# Side-chain changes in a minibinder for a Pontosvirinae coil containing protein

The target is the coil containing protein from Pontosvirinae.

Target sequence: MVKQEIQLSKKYVTKAHNAEQAGHKFELLFPQFKRMRMRKTCALTGLPMTRENSTIDRLDNRLGYLPANSAGVRNDVNQLKGQMEKLVSQTPDVEWEHILRMVQRTMKAIKEQEHDNA

Starting binder sequence: MDMVALLQSNSPEGERLARNLLVLDRMLIVELRRRLREAEEAGASPARIREIREGIAVAEAFEAYLRRQLRRRQQ

Backbone model:
């Protein structure tokens, strides 16, 4: 218990320092940081995670580490998110409206299949 | 290829697709919520506000679906 708290405190200070060096506001309080790091499931995917394979991610990377803009996520999911951000930014004909349309069409198909199977 | 069938399967390909789509869908929700806040601050029409909220609702429904598929595979 005490060793875990010390290690979390060290990670907290390090995260705040690295955020400042990268030019991002860091407005998480330690209890908020701890709660996000100690989650048993990834906030983005719901998949199991541990303290060792987790990090804190900014949901909107145009904003800093605000409580509403921060989540505890698995490292591999965070790397995937970075790849998706790059994909969206580098595909000039694909806008967020197109992504929304894809989601709408997929949900329609899902609902129709559930209807047919009910 | 049928995306919905793949998502509902137990295949590793379906799991990877569900993970990718969930991350993309979460990014979409973040962007739409940003647009909603901007539209509200700008005093946009009720029709415009409703349109954005409907998009968020659909994306949140898709999030719930994808999370169910991933949970199913963990059992």
């Amino acid at each position: 218990m005490v060793k875990q708290e010390i290690q979390l405190s060290k990670k907290y200070v390090t995260k705040a320092h690295n955020a400042e060096q990268a030019g991002h506001k860091f407005e998480l309080l330690f209890p908020q940081f701890k709660r996000m790091r100690m989650r048993k499931t990834c906030a983005l995917t719901g998949l199991p995670m541990t303290r060792e394979n987790s990090t804190i991610d900014r949901l909107d990377n145009r904003l800093g580490y605000l409580p509403a803009n921060s989540a505890g996520v698995r490292n591999d999911v965070n790397q995937l998110k970075g790849q998706m951000e790059k994909l969206v930014s580098q595909t000039p004909d694909v806008e967020w409206e197109h992504i929304l349309r894809m989601v709408q069409r997929t949900m329609k198909a899902i609902k129709e299949q559930e209807h047919d199977n009910a | 290829m049928d995306m919905v069938a793949l998502l509902q399967s137990n295949s590793p390909e379906g799991e990877r697709l569900a993970r990718n789509l969930l991350v993309l869908d979460r990014m979409l929700i973040v962007e739409l919520r940003r647009r909603l806040r901007e539209a509200e601050e700008a005093g946009a029409s009720p029709a415009r506000i409703r349109e954005i909220r409907e998009g968020i609702a659909v994306a949140e429904a898709f999030e719930a679906y994808l999370r169910r598929q991933l949970r199913r595979r963990q059992q």

All structures and binding outcomes here are computational estimates, and none has been measured.

## Along binder helices 2 and 3

The model says R to I at position 68, in helix 3, leaves the interface about as strong as before. The arginine only grazes target E114, and isoleucine finds no lasting partner. A salt bridge from binder E31 to target R62 also goes, at no evident cost. The starting sequence remains the working design.

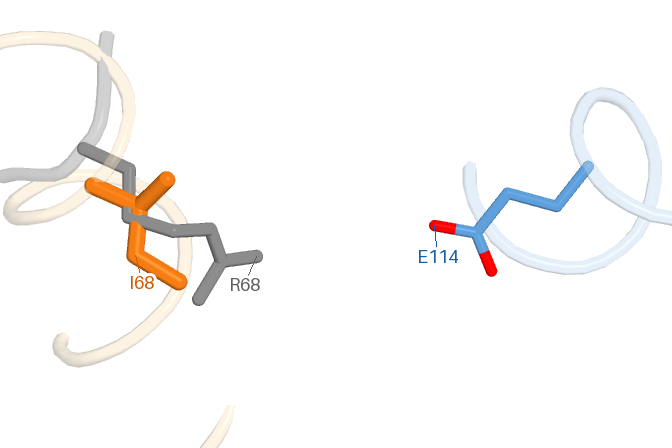
R to I at position 68 near target E114, with the old side chain gray, the new one orange and target residues blue. These views use one predicted model apiece and draw its polar contacts as dashes; the text counts only contacts that most of the models share.

With V to Y at position 23, in helix 2, predicted affinity falls. Valine nestles against target L80, K81 and M84, whereas the mutant cannot be placed reliably. A phenol ring is probably too large for this space, and valine stays.

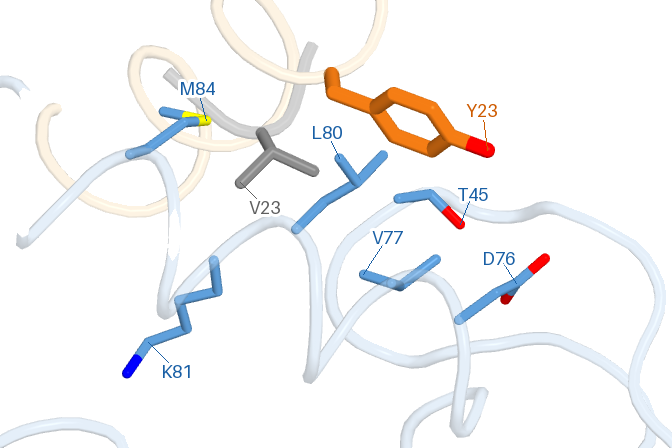
V to Y at position 23, with target T45, D76, V77, L80, K81 and M84.

In helix 3, R to F at position 68 leaves predicted binding as it is. Like isoleucine, phenylalanine gives up the brush with target E114 and makes no stable contact, so there seems to be little here for a hydrophobic group to cover. Arginine is retained.

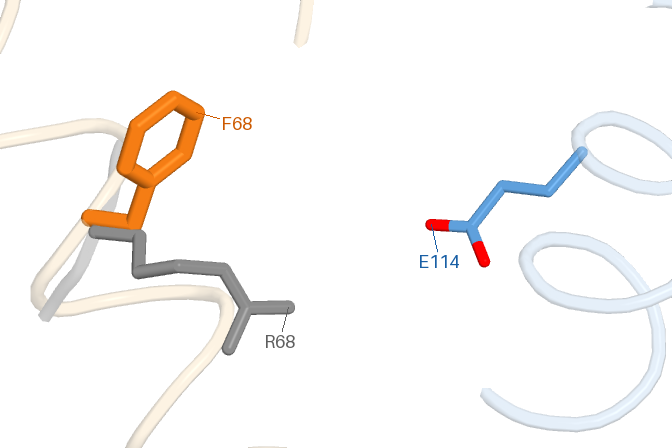
R to F at position 68, with target E114.

The mutant with A to L at position 61, also in helix 3, is expected to bind about as well as the working design. Both side chains merely skim target M107, so the extra carbons add no real packing, and alanine stays.

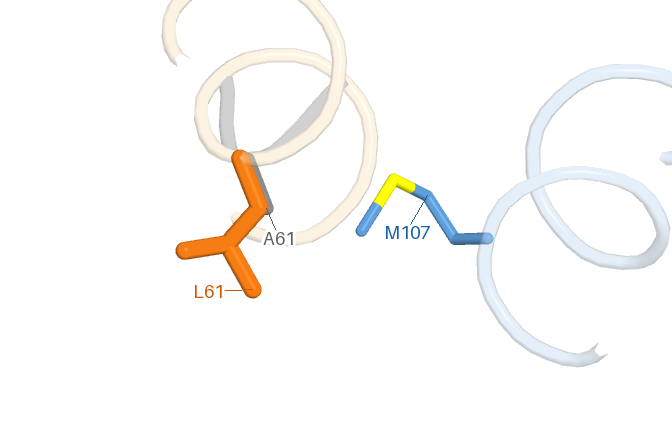
A to L at position 61, with target M107.

The computed outcome of V to L at position 30, in helix 2, is essentially no change. Valine rests on target L59 and D60, leucine on L59 alone, and binder R67 loses its hydrogen bond to the backbone of target A43. The mutation is tolerated but not kept.

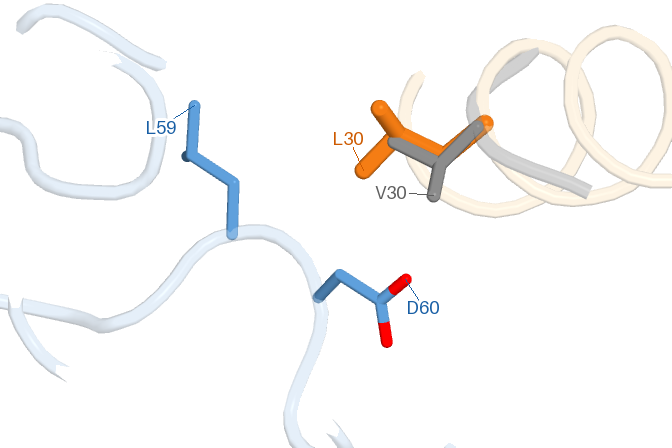
V to L at position 30, with target L59 and D60.

## Helix 1 opposite target I110

The model says V to F at position 4 greatly weakens the interface. Valine lies against target I110, and with phenylalanine no dependable binding mode emerges. The ring may not fit where a compact branched group does, so valine remains.

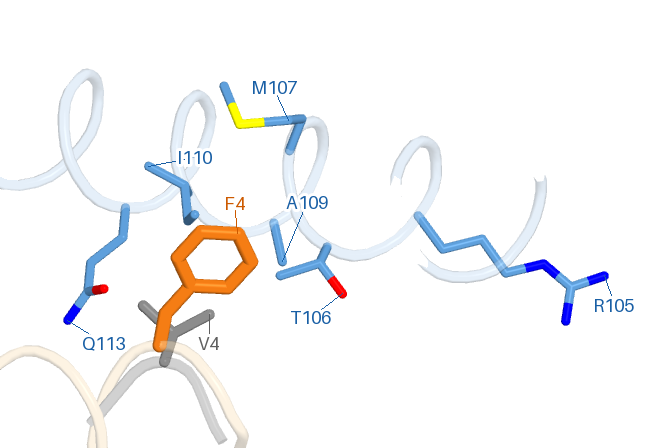
V to F at position 4, overlaid on the earlier design's pose, with target R105, T106, M107, A109, I110 and Q113.

## Around target W96 and the T45 loop

With E to R at position 31, in helix 2, predicted affinity stays about where it was. Packing on target W96 survives, but the salt bridge to target R62 becomes a close approach of like charges, and binder R67 loses its bond to the backbone of target L44. Other shifts may compensate: binder R34 pairs with target D60, binder L24 reaches W96, and binder R19 no longer sits near the like charge of target R74. Glutamate is retained.

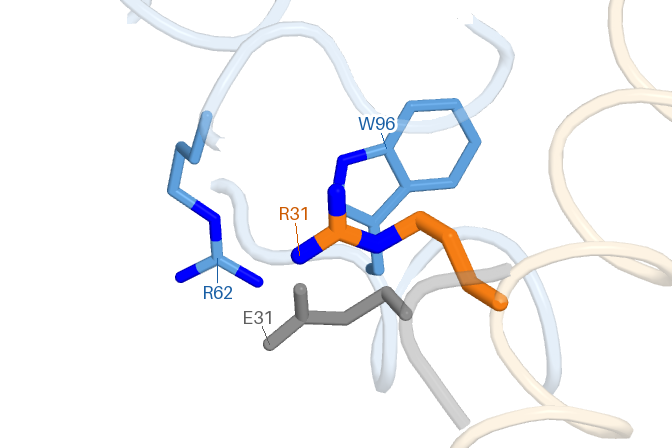
E to R at position 31, with target R62 and W96.

Late in helix 3, L to N at position 70 strengthens predicted binding. Leucine hardly reaches target T45 and L47, whereas asparagine hydrogen-bonds to the T45 backbone and packs against L47. Binder L21 also gains contact with target M102. Loops often leave backbone groups free for a short amide to pair with, which plausibly explains the gain. This mutant becomes the working design.

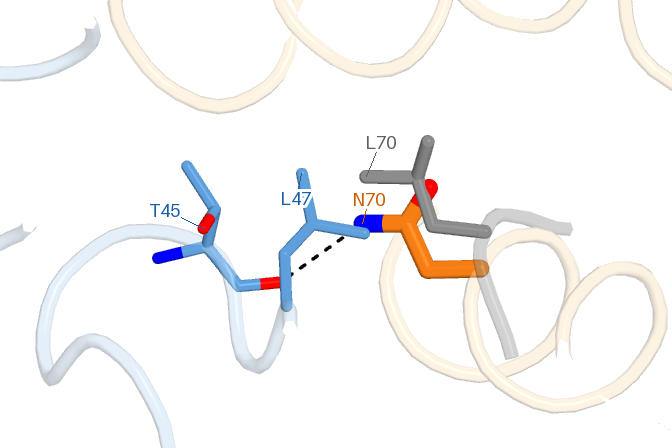
L to N at position 70, with target T45 and L47.

The mutant with E to I at position 31 is predicted to be less able to bind, and is dropped. Isoleucine still touches target W96, now joined by binder L24, but cannot pair with target R62. Binder L21, N70 and Q74 also lose their packing on target M102, L47 and P48, respectively. Since arginine gives up the same salt bridge harmlessly, the cost more likely comes from these wider shifts, or from replacing a long, flexible polar side chain with a branched hydrophobic one.

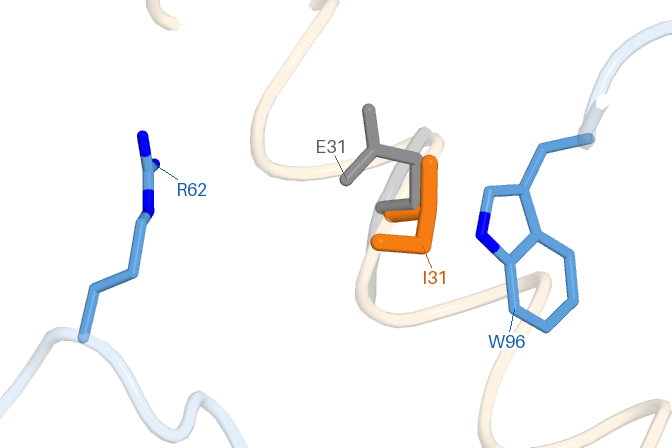
E to I at position 31, with target R62 and W96.

The computed outcome of L to A at position 28, midway along helix 2, is a large loss. Leucine sits in a hydrophobic patch of target W96, I99, L100 and V103, and the mutant has no trustworthy docked position. A methyl group presumably leaves that patch unfilled. Leucine stays.

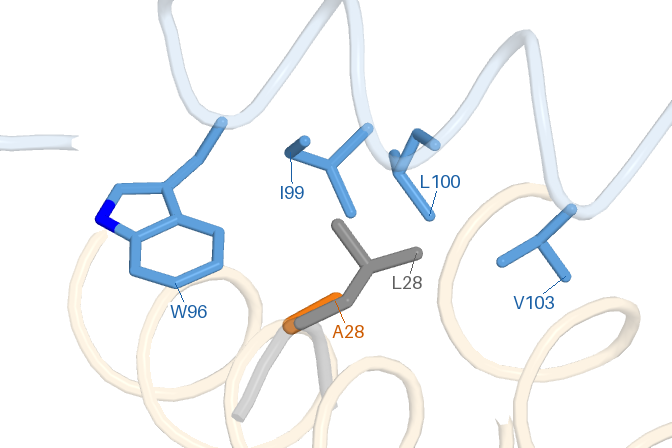
L to A at position 28, with target W96, I99, L100 and V103.

## The binder's N-terminal end

The model says M to F at position 3, in helix 1, leaves the interface intact. Either residue leans on target T106, and binder N20 picks up packing against target L80 in the mutant. This site seems to have room for a ring without profiting from it, and methionine remains.

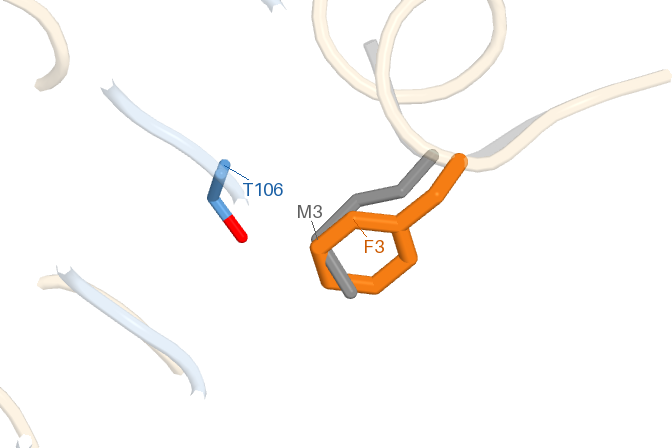
M to F at position 3, with target T106.

With V to Q at position 4, predicted affinity falls sharply. Valine's seat on target I110 again gives way to an uncertain placement of the binder. Both an aromatic ring and a longer polar side chain fare badly, suggesting a need for something small and nonpolar. Valine is kept.

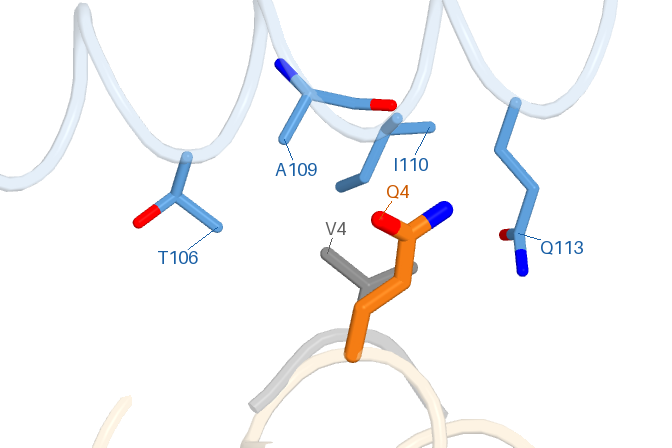
V to Q at position 4, overlaid on the earlier design's pose, with target T106, A109, I110 and Q113.

## The polar residues of helix 2

Along helix 2, R to H at position 34 strengthens predicted binding. Arginine lies against target R62, bringing positive charges together. Histidine keeps that packing while being mostly neutral, so relief of repulsion is the likely benefit. H34 joins N70 in the working design.

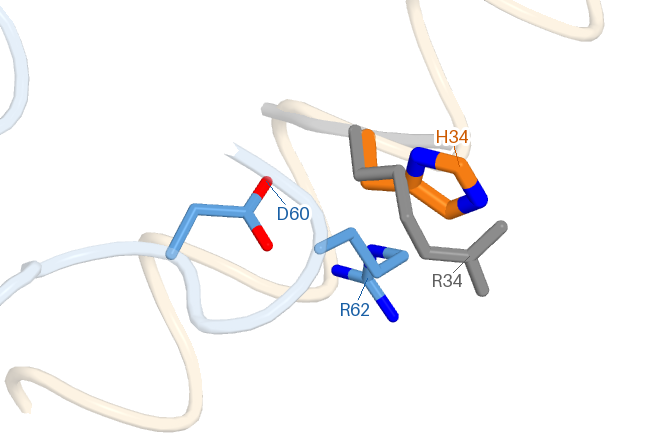
R to H at position 34, with target D60 and R62.

The mutant with R to H at position 26 is expected to be better able to bind. Arginine touches target L44 and, in the working design, hydrogen-bonds to the backbone of target A43. Histidine keeps L44, adds packing against target L59 and K81, and bonds to the L59 backbone instead. The compact ring appears to fit well enough to outweigh the contacts lost between binder L24 and target M84 and between binder M27 and target K81. H26 is carried forward.

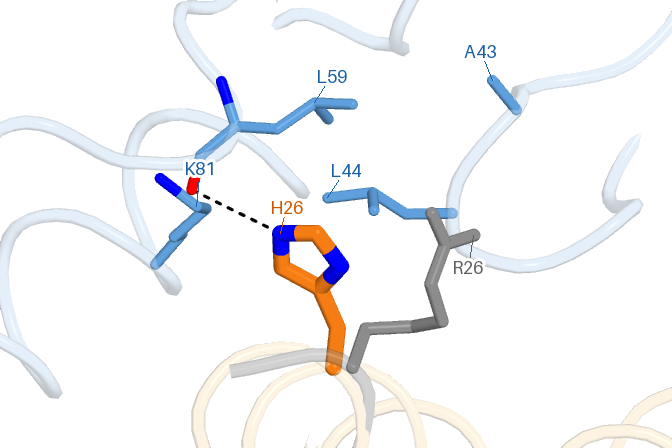
R to H at position 26, with target A43, L44, L59 and K81.

The computed outcome of N to D at position 20 is an improvement. Asparagine by now only brushes target L80 and M84, while aspartate settles against L80. Next door, binder R19 gains a salt bridge to target D76, although binder R37 loses one to target D60. The aspartate forms no salt bridge with the target itself, so it may act partly by positioning R19. D20 enters the working design.

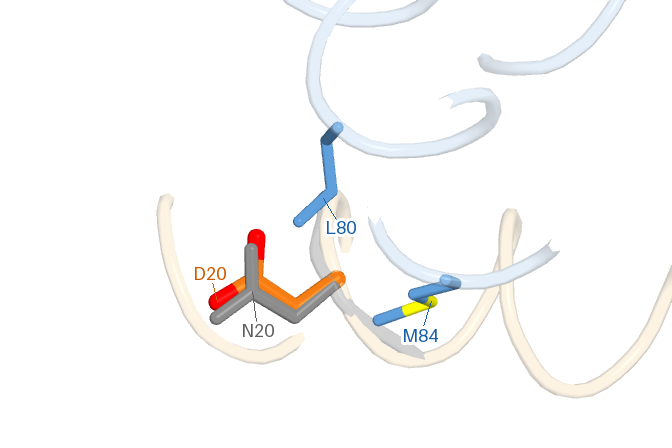
N to D at position 20, with target L80 and M84.

## The target-facing side of helix 3

The model says A to E at position 61 leaves the strength of the interface much the same. Alanine's faint contact with target M107 is replaced by a salt bridge to target K111. Such a pair may barely repay the cost of taking water away from the charges. The mutation is not adopted.

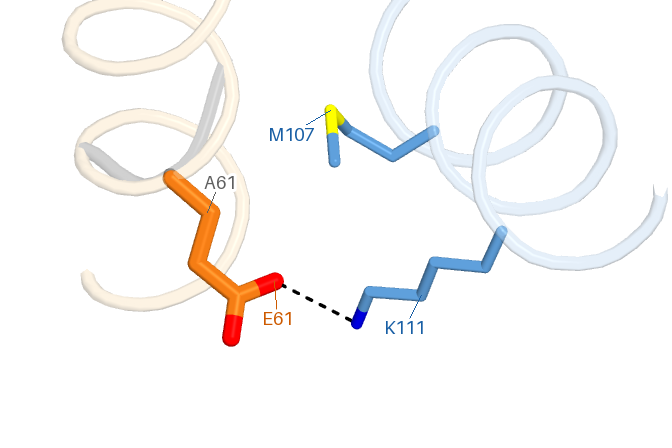
A to E at position 61, with target M107 and K111.

With N to Y at position 70, predicted affinity drops steeply. Tyrosine still lies on target L47 but lacks the hydrogen bond to the T45 backbone. Helix 2 changes its grip too: binder R19 lets go of target D76 and V77, and binder D20 leaves target L80, while binder M27, V30 and L32 gain packing on target K81, L59 and L100, respectively. The missing bond and the added bulk probably both contribute, and asparagine stays.

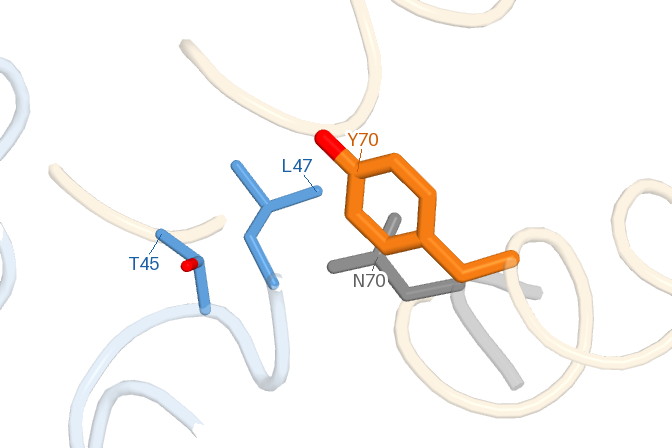
N to Y at position 70, with target T45 and L47.

## Beside target L59 and Q113

Within helix 2, H to P at position 26 greatly weakens predicted binding. Histidine fits among target L44, L59 and K81 and bonds to the L59 backbone, whereas the mutant yields no credible arrangement. Proline cannot donate that hydrogen bond and probably distorts the helix as well. Histidine remains.

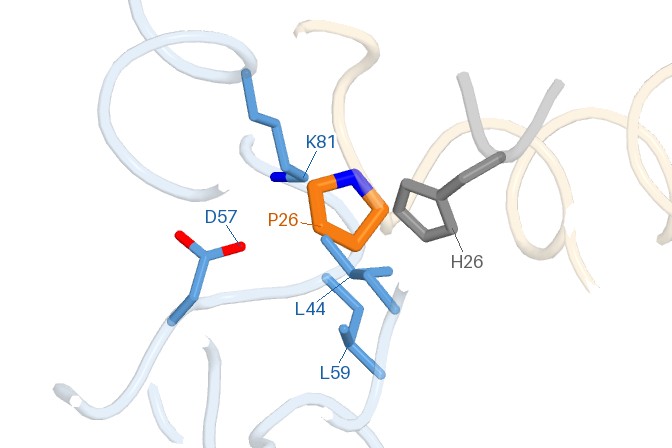
H to P at position 26, overlaid on the earlier design's pose, with target L44, D57, L59 and K81.

The mutant with Q to N at position 8, in helix 1, is expected to be about as able to bind as the working design. The shorter amide still hydrogen-bonds to target Q113, suggesting some latitude in length. Glutamine is retained.

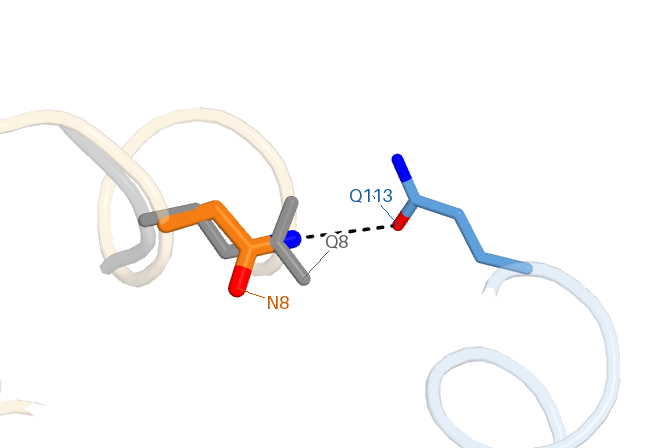
Q to N at position 8, with target Q113.

## The whole interface

The best design carries N to D at position 20, R to H at positions 26 and 34, and L to N at position 70. It is predicted to bind far better than the starting design, and its interface is modelled with confidence.

Final binder sequence: MDMVALLQSNSPEGERLARDLLVLDHMLIVELRHRLREAEEAGASPARIREIREGIAVAEAFEAYLRRQNRRRQQ

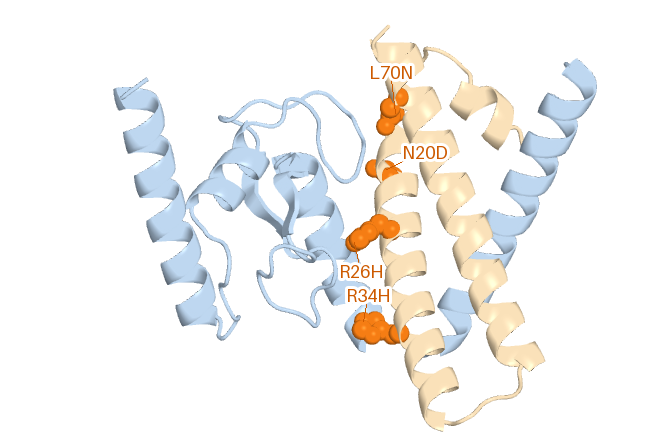
The final complex, with the target pale blue, the binder pale orange and the side chains that differ from the start as orange spheres.

The predictions favor aliphatic side chains of well-matched size on the target's helices: binder L28 on the patch of target W96, I99, L100 and V103, binder V23 against target L80, K81 and M84, and binder V4 on target I110. Binder M27, V58, F62 and Y65 extend this packing in the model, though no mutant tests them.

Against the target's loops, the predictions favor compact polar groups. Binder N70 and H26 bond to the backbone of target T45 and L59, respectively, and binder H34 hydrogen-bonds to target D60 and R62 in the final model. Aspartate is preferred to asparagine at binder position 20, and a long charged side chain of either sign to isoleucine at 31. The substitutions tried at binder positions 3, 8, 30, 61 and 68 make little difference, even when one adds a salt bridge.

The changes to avoid in the binder, on these predictions, are larger side chains at position 4, a bulky ring at 23 or 70, truncation at 28, isoleucine at 31 and proline at 26.